A tryptophan in a loop, with an arginine next to it, marks this site on a bacterial YdhG-like domain-containing protein. The binder is a helical miniprotein of 74 residues. All structures and binding outcomes here come from computation, with nothing measured experimentally.

Target: MTKTTTALKKSGSKEGKGGDTPSQLIDARINELSDWRGEMLARIRTLIKQADPEVVEEWKWRGVPVWEHAGILCTGETYKNVVKLTFAKGASLADPSGLFNSSLEGNTRRAIDIHEGDTIDDEALKALIRAAVALNLSVRATARPARSQKPKSA

Starting binder: QPTEAVQEFKEKYADRMGELPDAAETSLDEVESDREYFEVMLAAAKKARAETKSPKKIKEYAKIIAYLKKLLAQ

The two are predicted to dock like this:
Amino acid sequence: MTKTTTALKKSGSKEGKGGDTPSQLIDARINELSDWRGEMLARIRTLIKQADPEVVEEWKWRGVPVWEHAGILCTGETYKNVVKLTFAKGASLADPSGLFNSSLEGNTRRAIDIHEGDTIDDEALKALIRAAVALNLSVRATARPARSQKPKSA
Amino acid sequence: QPTEAVQEFKEKYADRMGELPDAAETSLDEVESDREYFEVMLAAAKKARAETKSPKKIKEYAKIIAYLKKLLAQ
Repeated sequence: MTKTTTALKKSGSKEGKGGDTPSQLIDARINELSDWRGEMLARIRTLIKQADPEVVEEWKWRGVPVWEHAGILCTGETYKNVVKLTFAKGASLADPSGLFNSSLEGNTRRAIDIHEGDTIDDEALKALIRAAVALNLSVRATARPARSQKPKSA
Repeated sequence: QPTEAVQEFKEKYADRMGELPDAAETSLDEVESDREYFEVMLAAAKKARAETKSPKKIKEYAKIIAYLKKLLAQ
């Protein structure tokens, strides 16, 4: 009774635990993680969006935040002691700052394992995200026939 | 929220998650159920066990395989 009355405006507390959109589900995950992992996941999400304002957020594979632009860029999983950011095509990305530290034996994937107390180099992560976008776009362009933007018609 | 079964598996074996997905990397986009997820992880764990020479890792992967088989039998 008092709950319905005092909730004239929707309170966003636990009502978002199963939200409708992928972005809402990511919000809920971040809020549910009431420790350093939630803060780090929120930080990573912000950096991804800054590097790629066109990024699409998804929620896949039974509870994984996924960031996409012309294909999967990366995923952000949270474990007991680790936040793991996995790049789907990480093996094909230049990593000049040496961010990848996990899944190093993978054929295509590379990951960044972040532990409590770790910091992340904002500009290095953004550069890596931009490189992932460029790779996805390059793969998409190569899958189409070469453009004839300069035909030699008479 | 992720399903409890998937979250429990991930939490229990987090220290192996970076090693497990490589065998199943082409299936990442196509997993649409807990059952498919566990099937992908089971295949990955079997491959990882076959490829390692570490007795400690072989024993750990055997535990992971048994756990996944139990989940898939439900």

Changes are always to the binder, and the target's residues are marked as such.

## Step 1: Ala14 and Glu25

Problem: Ala14 rests on target Tyr79, and Glu25 grazes target Arg109. How does Ala14Asp/Glu25Asp change binding?

Solution: It erodes predicted binding, and no reliable pose emerges. A carboxylate may sit poorly against the tyrosine ring, though either change could be responsible. The start remains the working design.

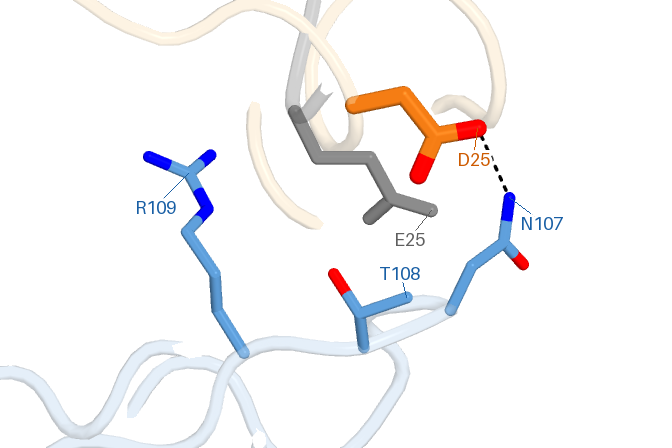
Glu25Asp near target Thr108 and Arg109, with the old side chain gray, the new one orange and target residues blue. Here and below, any dashes link polar atoms that lie close in one sampled model; the description keeps to bonds found in a majority of the models.

## Step 2: Pro2, Lys10, Leu28 and Glu32

Problem: Lys10 forms a salt bridge with target Glu77. Leu28 lies against target Trp61 and makes a backbone hydrogen bond to it, while Pro2 and Glu32 brush target Arg62. Is Pro2Leu/Lys10Glu/Leu28Pro/Glu32Tyr harmful or helpful?

Solution: Harmful, by prediction, and the pose becomes uncertain. Glu10 would face a like charge, and proline could distort the first helix.

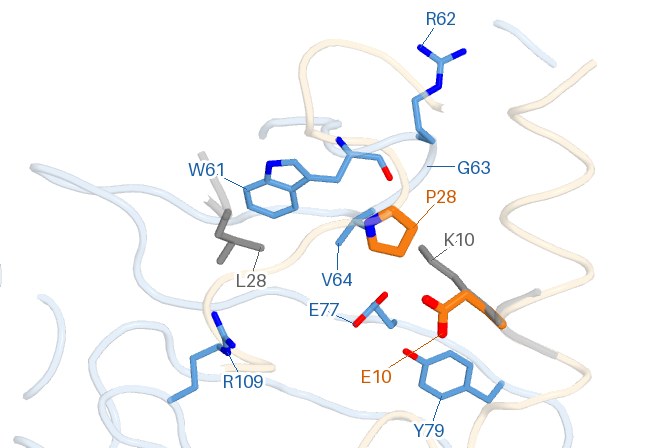
Lys10Glu and Leu28Pro, overlaid on the earlier pose, near target Trp61, Arg62 and Glu77.

## Step 3: Met17 and Asp34

Problem: Met17 skims target Tyr79, and Asp34 pairs with target Arg62. Would Met17Tyr/Asp34Tyr disrupt binding?

Solution: Yes, predicted binding suffers, with no trustworthy placement. Tyrosine cannot supply the negative charge that the arginine probably favors.

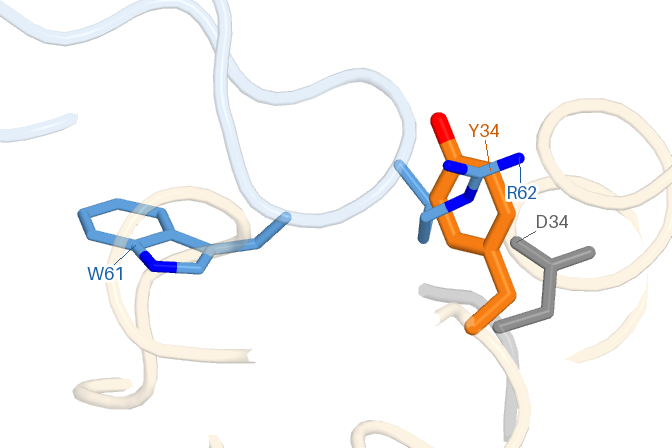
Asp34Tyr, overlaid on the earlier pose, near target Trp61 and Arg62.

## Step 4: Glu11 and Glu25

Problem: Glu11 lightly touches target Thr78, Tyr79 and Lys80, and Glu25 grazes target Arg109. Is it true that Glu11Asp/Glu25Gln would leave binding unaffected?

Solution: No, predicted binding rises, and this becomes the working design. Asp11 nestles against target Tyr79 and Lys80, hydrogen bonding to the lysine's backbone. Gln25 packs against target Trp61 and makes a backbone hydrogen bond to it, while Leu28 loses its own. Gln7 gains a hydrogen bond to target Arg29. A shorter acid and a neutral amide may fit these surfaces better, but their effects cannot be separated.

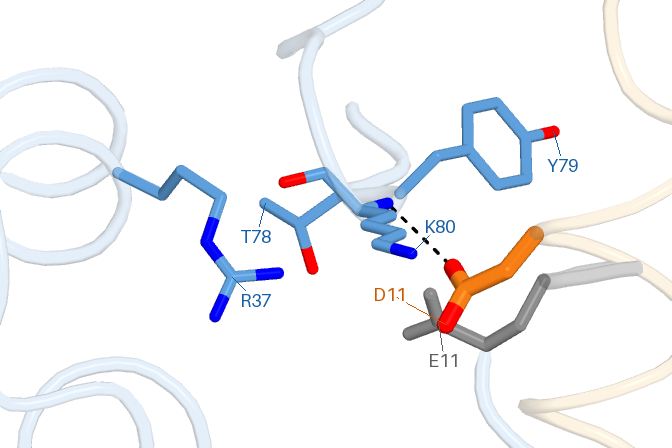
Glu11Asp beside target Thr78, Tyr79 and Lys80.

## Step 5: Thr3, Ala14, Pro21 and Asp29

Problem: Thr3 brushes target Arg62, Ala14 rests on target Tyr79, Pro21 has no lasting contact, and Asp29 hydrogen bonds to target Trp61. Is Thr3Ser/Ala14His/Pro21Ile/Asp29Glu an improvement over the working design?

Solution: Yes, a large predicted improvement, and all four changes are kept. His14 reaches target Tyr79 and Val82, and Ile21 settles against target Trp61. Ser3 and Glu29 hold no steady contact. Elsewhere, Gln1 engages target Leu25 and Trp59, and Lys10 hydrogen bonds to the backbone of target Arg62. Fuller coverage of the aromatic rings plausibly helps, as may removing a proline from the helix.

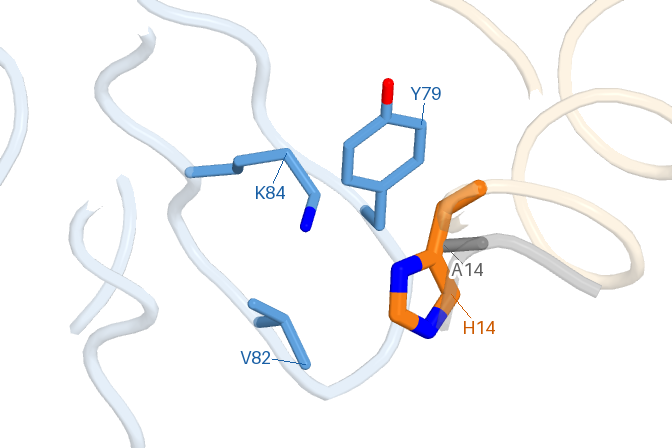
Ala14His beside target Tyr79, Val82 and Lys84.

## Step 6: Lys10 and His14

Problem: Lys10 links target Glu77, Tyr79 and the Arg62 backbone, while His14 covers target Tyr79 and Val82. What does Lys10Val/His14Val do to binding?

Solution: It sharply erodes predicted binding and leaves no dependable pose. Valine lacks lysine's reach and charge as well as histidine's ring, and it is a weak helix former.

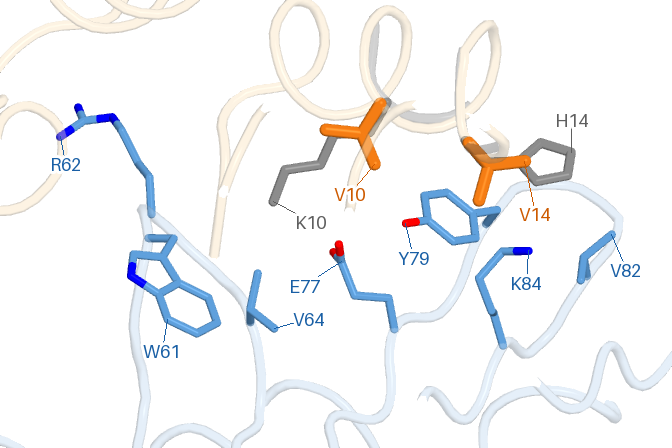
Lys10Val and His14Val, overlaid on the earlier pose, near target Arg62, Glu77, Tyr79 and Val82.

## Step 7: Tyr13 and Ser27

Problem: Neither Tyr13 nor Ser27 keeps contact with the target. Is Tyr13Phe/Ser27Glu harmful or helpful?

Solution: Helpful in the prediction, so both join the working design. Neither new residue makes a steady contact, but Glu29 gains a hydrogen bond to target Trp61. The effect may be indirect, perhaps through a steadier first helix.

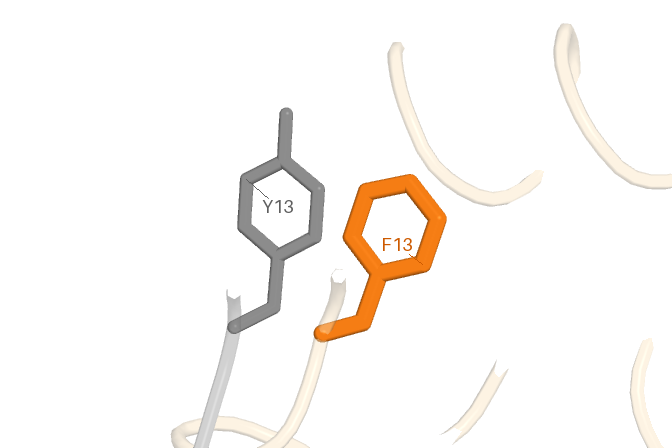
Tyr13Phe, with no target residue near enough to be drawn.

## Step 8: Gln7 and Arg35

Problem: Gln7 hydrogen bonds to target Arg29 and the backbone of target Thr78. Arg35 has no stable partner on the target. Would Gln7Arg/Arg35Leu disrupt binding?

Solution: Yes, binding is predicted to weaken. Arg7 finds a salt bridge with target Glu32 but sits near the positive target Arg29. Repulsion and the lost hydrogen bonds probably outweigh the new pairing. Leu35 stays off the interface.

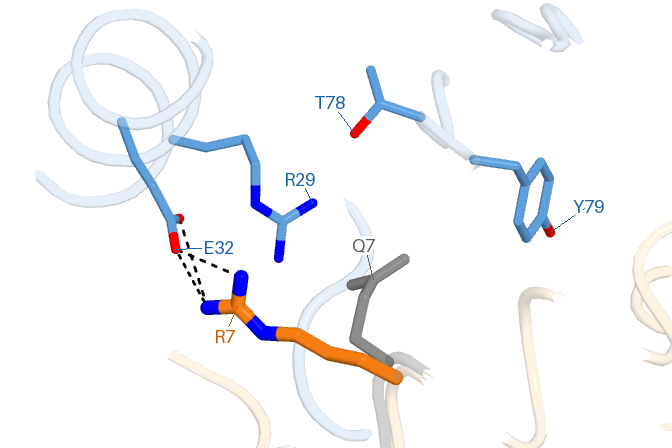
Gln7Arg among target Arg29, Glu32 and Thr78.

## Step 9: Gln7, Lys10, Gln25 and Lys69

Problem: Gln7 bridges target Arg29 and Thr78, Lys10 holds target Arg62, Glu77 and Tyr79, and Gln25 lies on target Trp61. Lys69 makes no steady contact. Would Gln7Arg/Lys10Pro/Gln25Glu/Lys69Glu leave binding unaffected?

Solution: No, predicted binding drops steeply, and the binder shifts. Arg7 again meets target Arg29, and Pro10 only skims target Tyr79. Glu25 still lies on the tryptophan. Losing the lysine's polar contacts while putting proline in a helix is a likely cause.

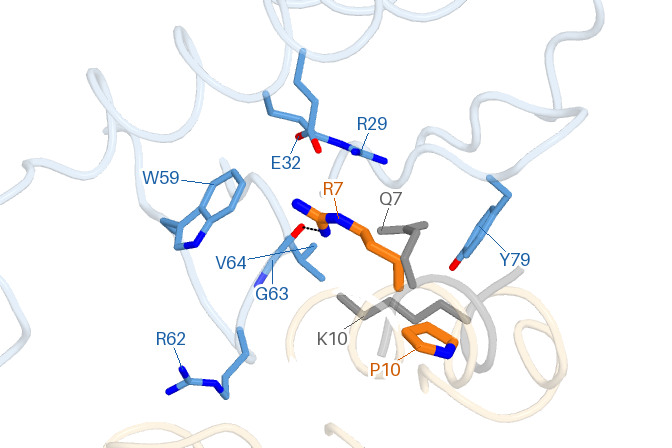
Gln7Arg and Lys10Pro near target Arg29, Arg62 and Tyr79.

## Step 10: Lys57 and Leu71

Problem: Lys57, in the third helix, forms a salt bridge with target Glu105. Leu71 has no lasting target contact. Does Lys57Met/Leu71Gln improve on the working design?

Solution: No, it is a predicted step backward. Neither new residue engages the target, and Gln1 loses its hold on target Leu25, Ala28 and Arg29. Methionine offers length without charge, which probably matters beside a glutamate.

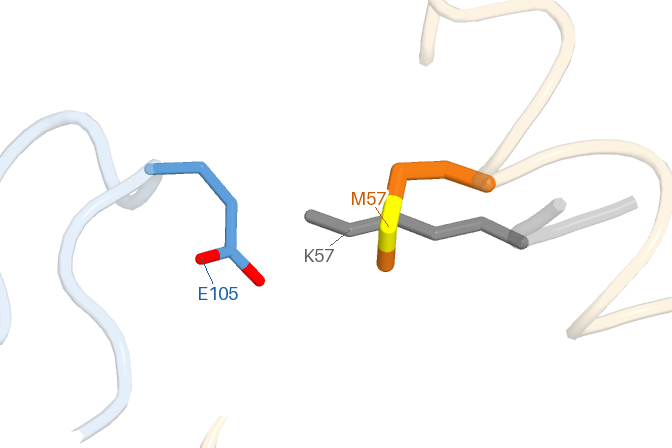
Lys57Met near target Glu105.

## Step 11: Gln7 and Ser33

Problem: Gln7 bonds to target Arg29 and Thr78, and Ser33 brushes target Arg62. How does Gln7Asn/Ser33Lys change binding?

Solution: Predicted binding falls heavily, with no convincing pose. Asparagine may be too short to span both partners, and Lys33 could bring a like charge toward target Arg62.

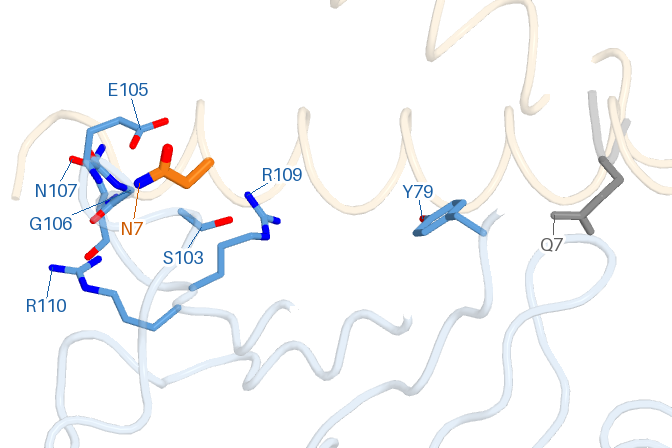
Gln7Asn, overlaid on the earlier pose, with target Tyr79, Glu105 and Arg109.

## Step 12: Leu28 and Lys57

Problem: Leu28 lies against target Trp61, and Lys57 pairs with target Glu105. Is Leu28Glu/Lys57Asn harmful or helpful?

Solution: Very harmful, as modelled. Glu28 still touches the tryptophan, but a charged group likely suits the ring less than leucine does. Asn57 loses the salt bridge, and several Gln1 contacts disappear.

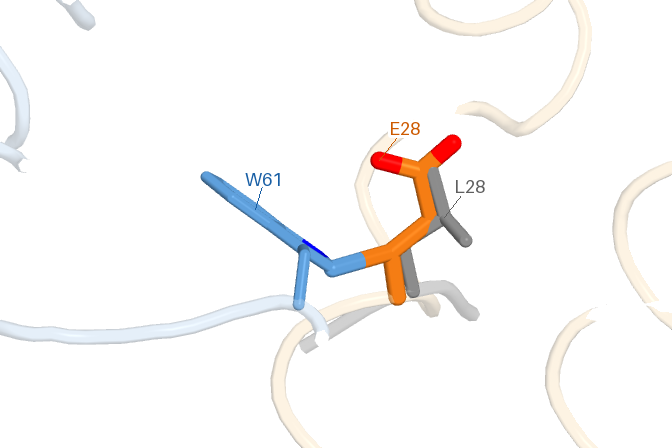
Leu28Glu beside target Trp61, with the old binder overlaid on the new pose.

## Step 13: Asp34 and Lys57

Problem: Asp34 and Lys57 form salt bridges with target Arg62 and Glu105, respectively. Would Asp34Val/Lys57Asn disrupt binding?

Solution: Yes, severely in the prediction, and the pose moves. Val34 loses contact and Asn57 merely grazes target Glu105. Val31 gains a backbone hydrogen bond to target Arg62, apparently too little to replace both charge pairs.

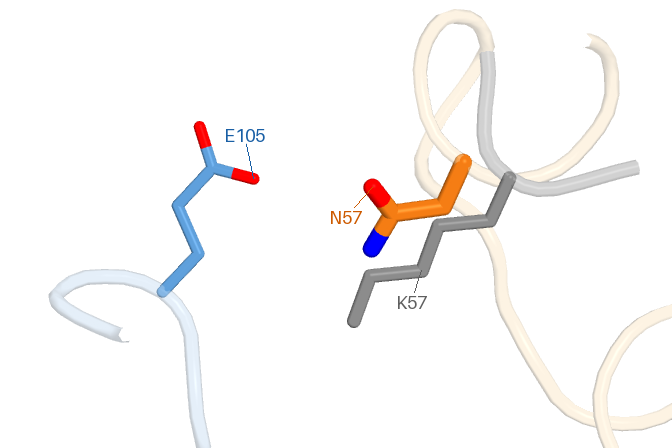
Lys57Asn near target Glu105.

## Step 14: Gln1 and Glu32

Problem: Gln1 hydrogen bonds to the backbone of target Leu25 and rests on target Ala28, Arg29 and Trp59. Binder Glu32 skims target Arg62. Is it true that Gln1Asn/Glu32Asn would leave binding unaffected?

Solution: No, binding is expected to drop. Asn1 trades those contacts for a hydrogen bond to target Glu32, while Asn32 still skims the arginine. The shorter side chain at position 1 may not reach the original patch.

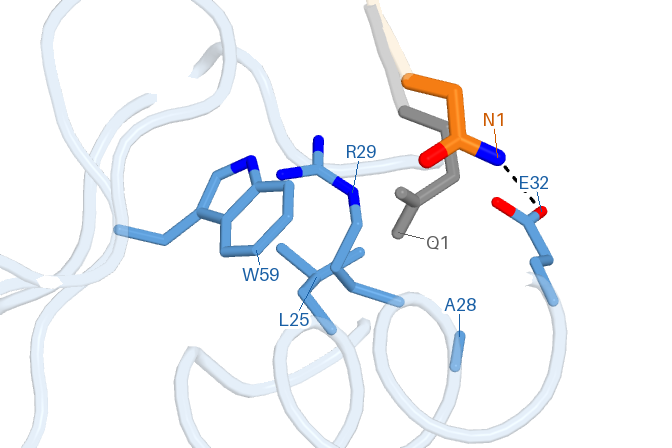
Gln1Asn among target Leu25, Ala28, Arg29, Glu32 and Trp59.

## Step 15: Lys10, Asp15, Tyr37 and Phe38

Problem: Lys10 holds target Arg62, Glu77 and Tyr79. Asp15 sits near the like-charged target Asp113, Tyr37 leans on target Arg62, and Phe38 has no steady contact. Is Lys10Thr/Asp15Asn/Tyr37Met/Phe38Tyr an improvement?

Solution: No, it is a large predicted setback. In a shifted pose, Asn15 hydrogen bonds to the backbone of target Ser103, and Met37 touches target Trp61 and Arg62. Thr10 only brushes target Tyr79, so the new contacts seem not to make up for the lysine's.

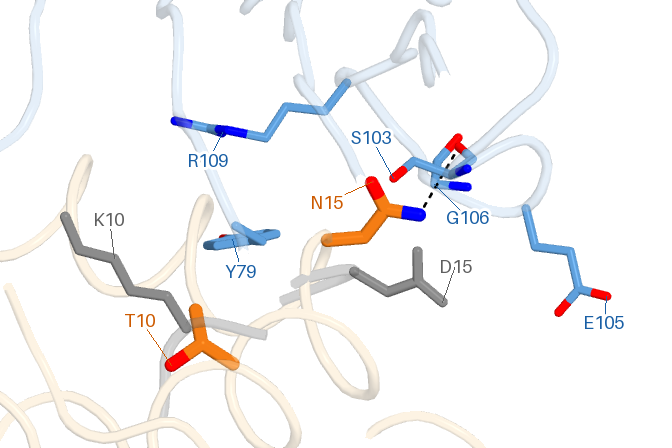
Lys10Thr and Asp15Asn near target Tyr79, Ser103 and Gly106, with the old binder overlaid on the new pose.

## Step 16: Pro2 and Val31

Problem: Pro2 rests on target Gly63, and Val31 on target Arg62. What does Pro2Ile/Val31Leu do to binding?

Solution: It greatly erodes predicted binding. Both replacements touch the target only lightly, and Gln1 loses target Leu25, Ala28 and Arg29. These loop positions may need compact residues, and proline's rigidity may help place Gln1.

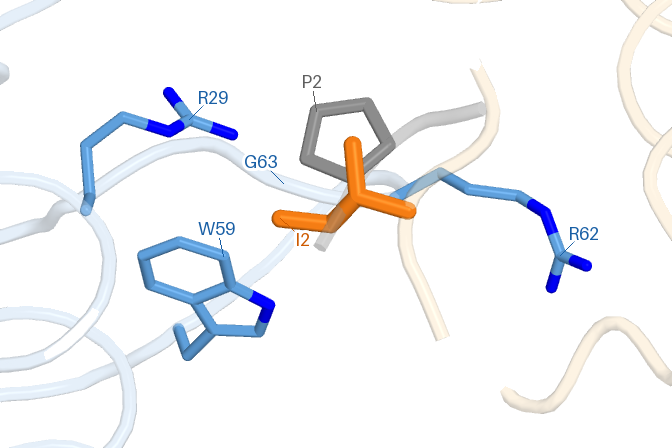
Pro2Ile near target Arg29, Arg62 and Gly63.

## What the target wants

The best design comes from step 7 and carries Thr3Ser/Glu11Asp/Tyr13Phe/Ala14His/Pro21Ile/Glu25Gln/Ser27Glu/Asp29Glu. It is predicted to bind far better than the start, with a confidently modelled interface.

Final binder: QPSEAVQEFKDKFHDRMGELIDAAQTELEEVESDREYFEVMLAAAKKARAETKSPKKIKEYAKIIAYLKKLLAQ

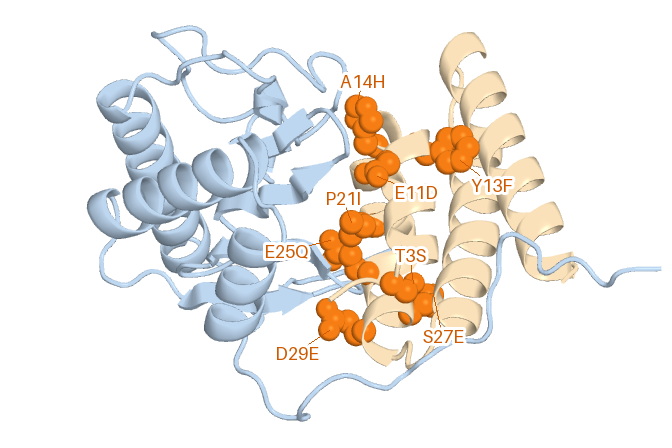
The final complex, with the target pale blue, the binder pale orange and side chains that differ from the start as orange spheres.

Every step combined changes, so preferences at single positions are inferences. The predictions favor a first helix that covers both of the target's central aromatic rings. Hydrophobic Ile21 and Leu28 and neutral Gln25 surround target Trp61, with Glu29 adding a hydrogen bond. Lys10, Asp11, His14 and Met17 gather around target Tyr79.

They also favor complementary charges: Lys10 for target Glu77, Asp34 for target Arg62, and Lys57 for target Glu105. The final model adds Asp22 with target Arg109 and Arg16 with target Glu105, though neither was varied. Glutamine's reach appears to suit positions 1 and 7, and compact Pro2 and Val31 fit against the target's Arg62 and Gly63.

The predictions argue against removing the salt bridges, shortening the glutamines at 1 and 7, adding positive charge beside target Arg29, placing acids at 14 or 28, and introducing proline into the first helix.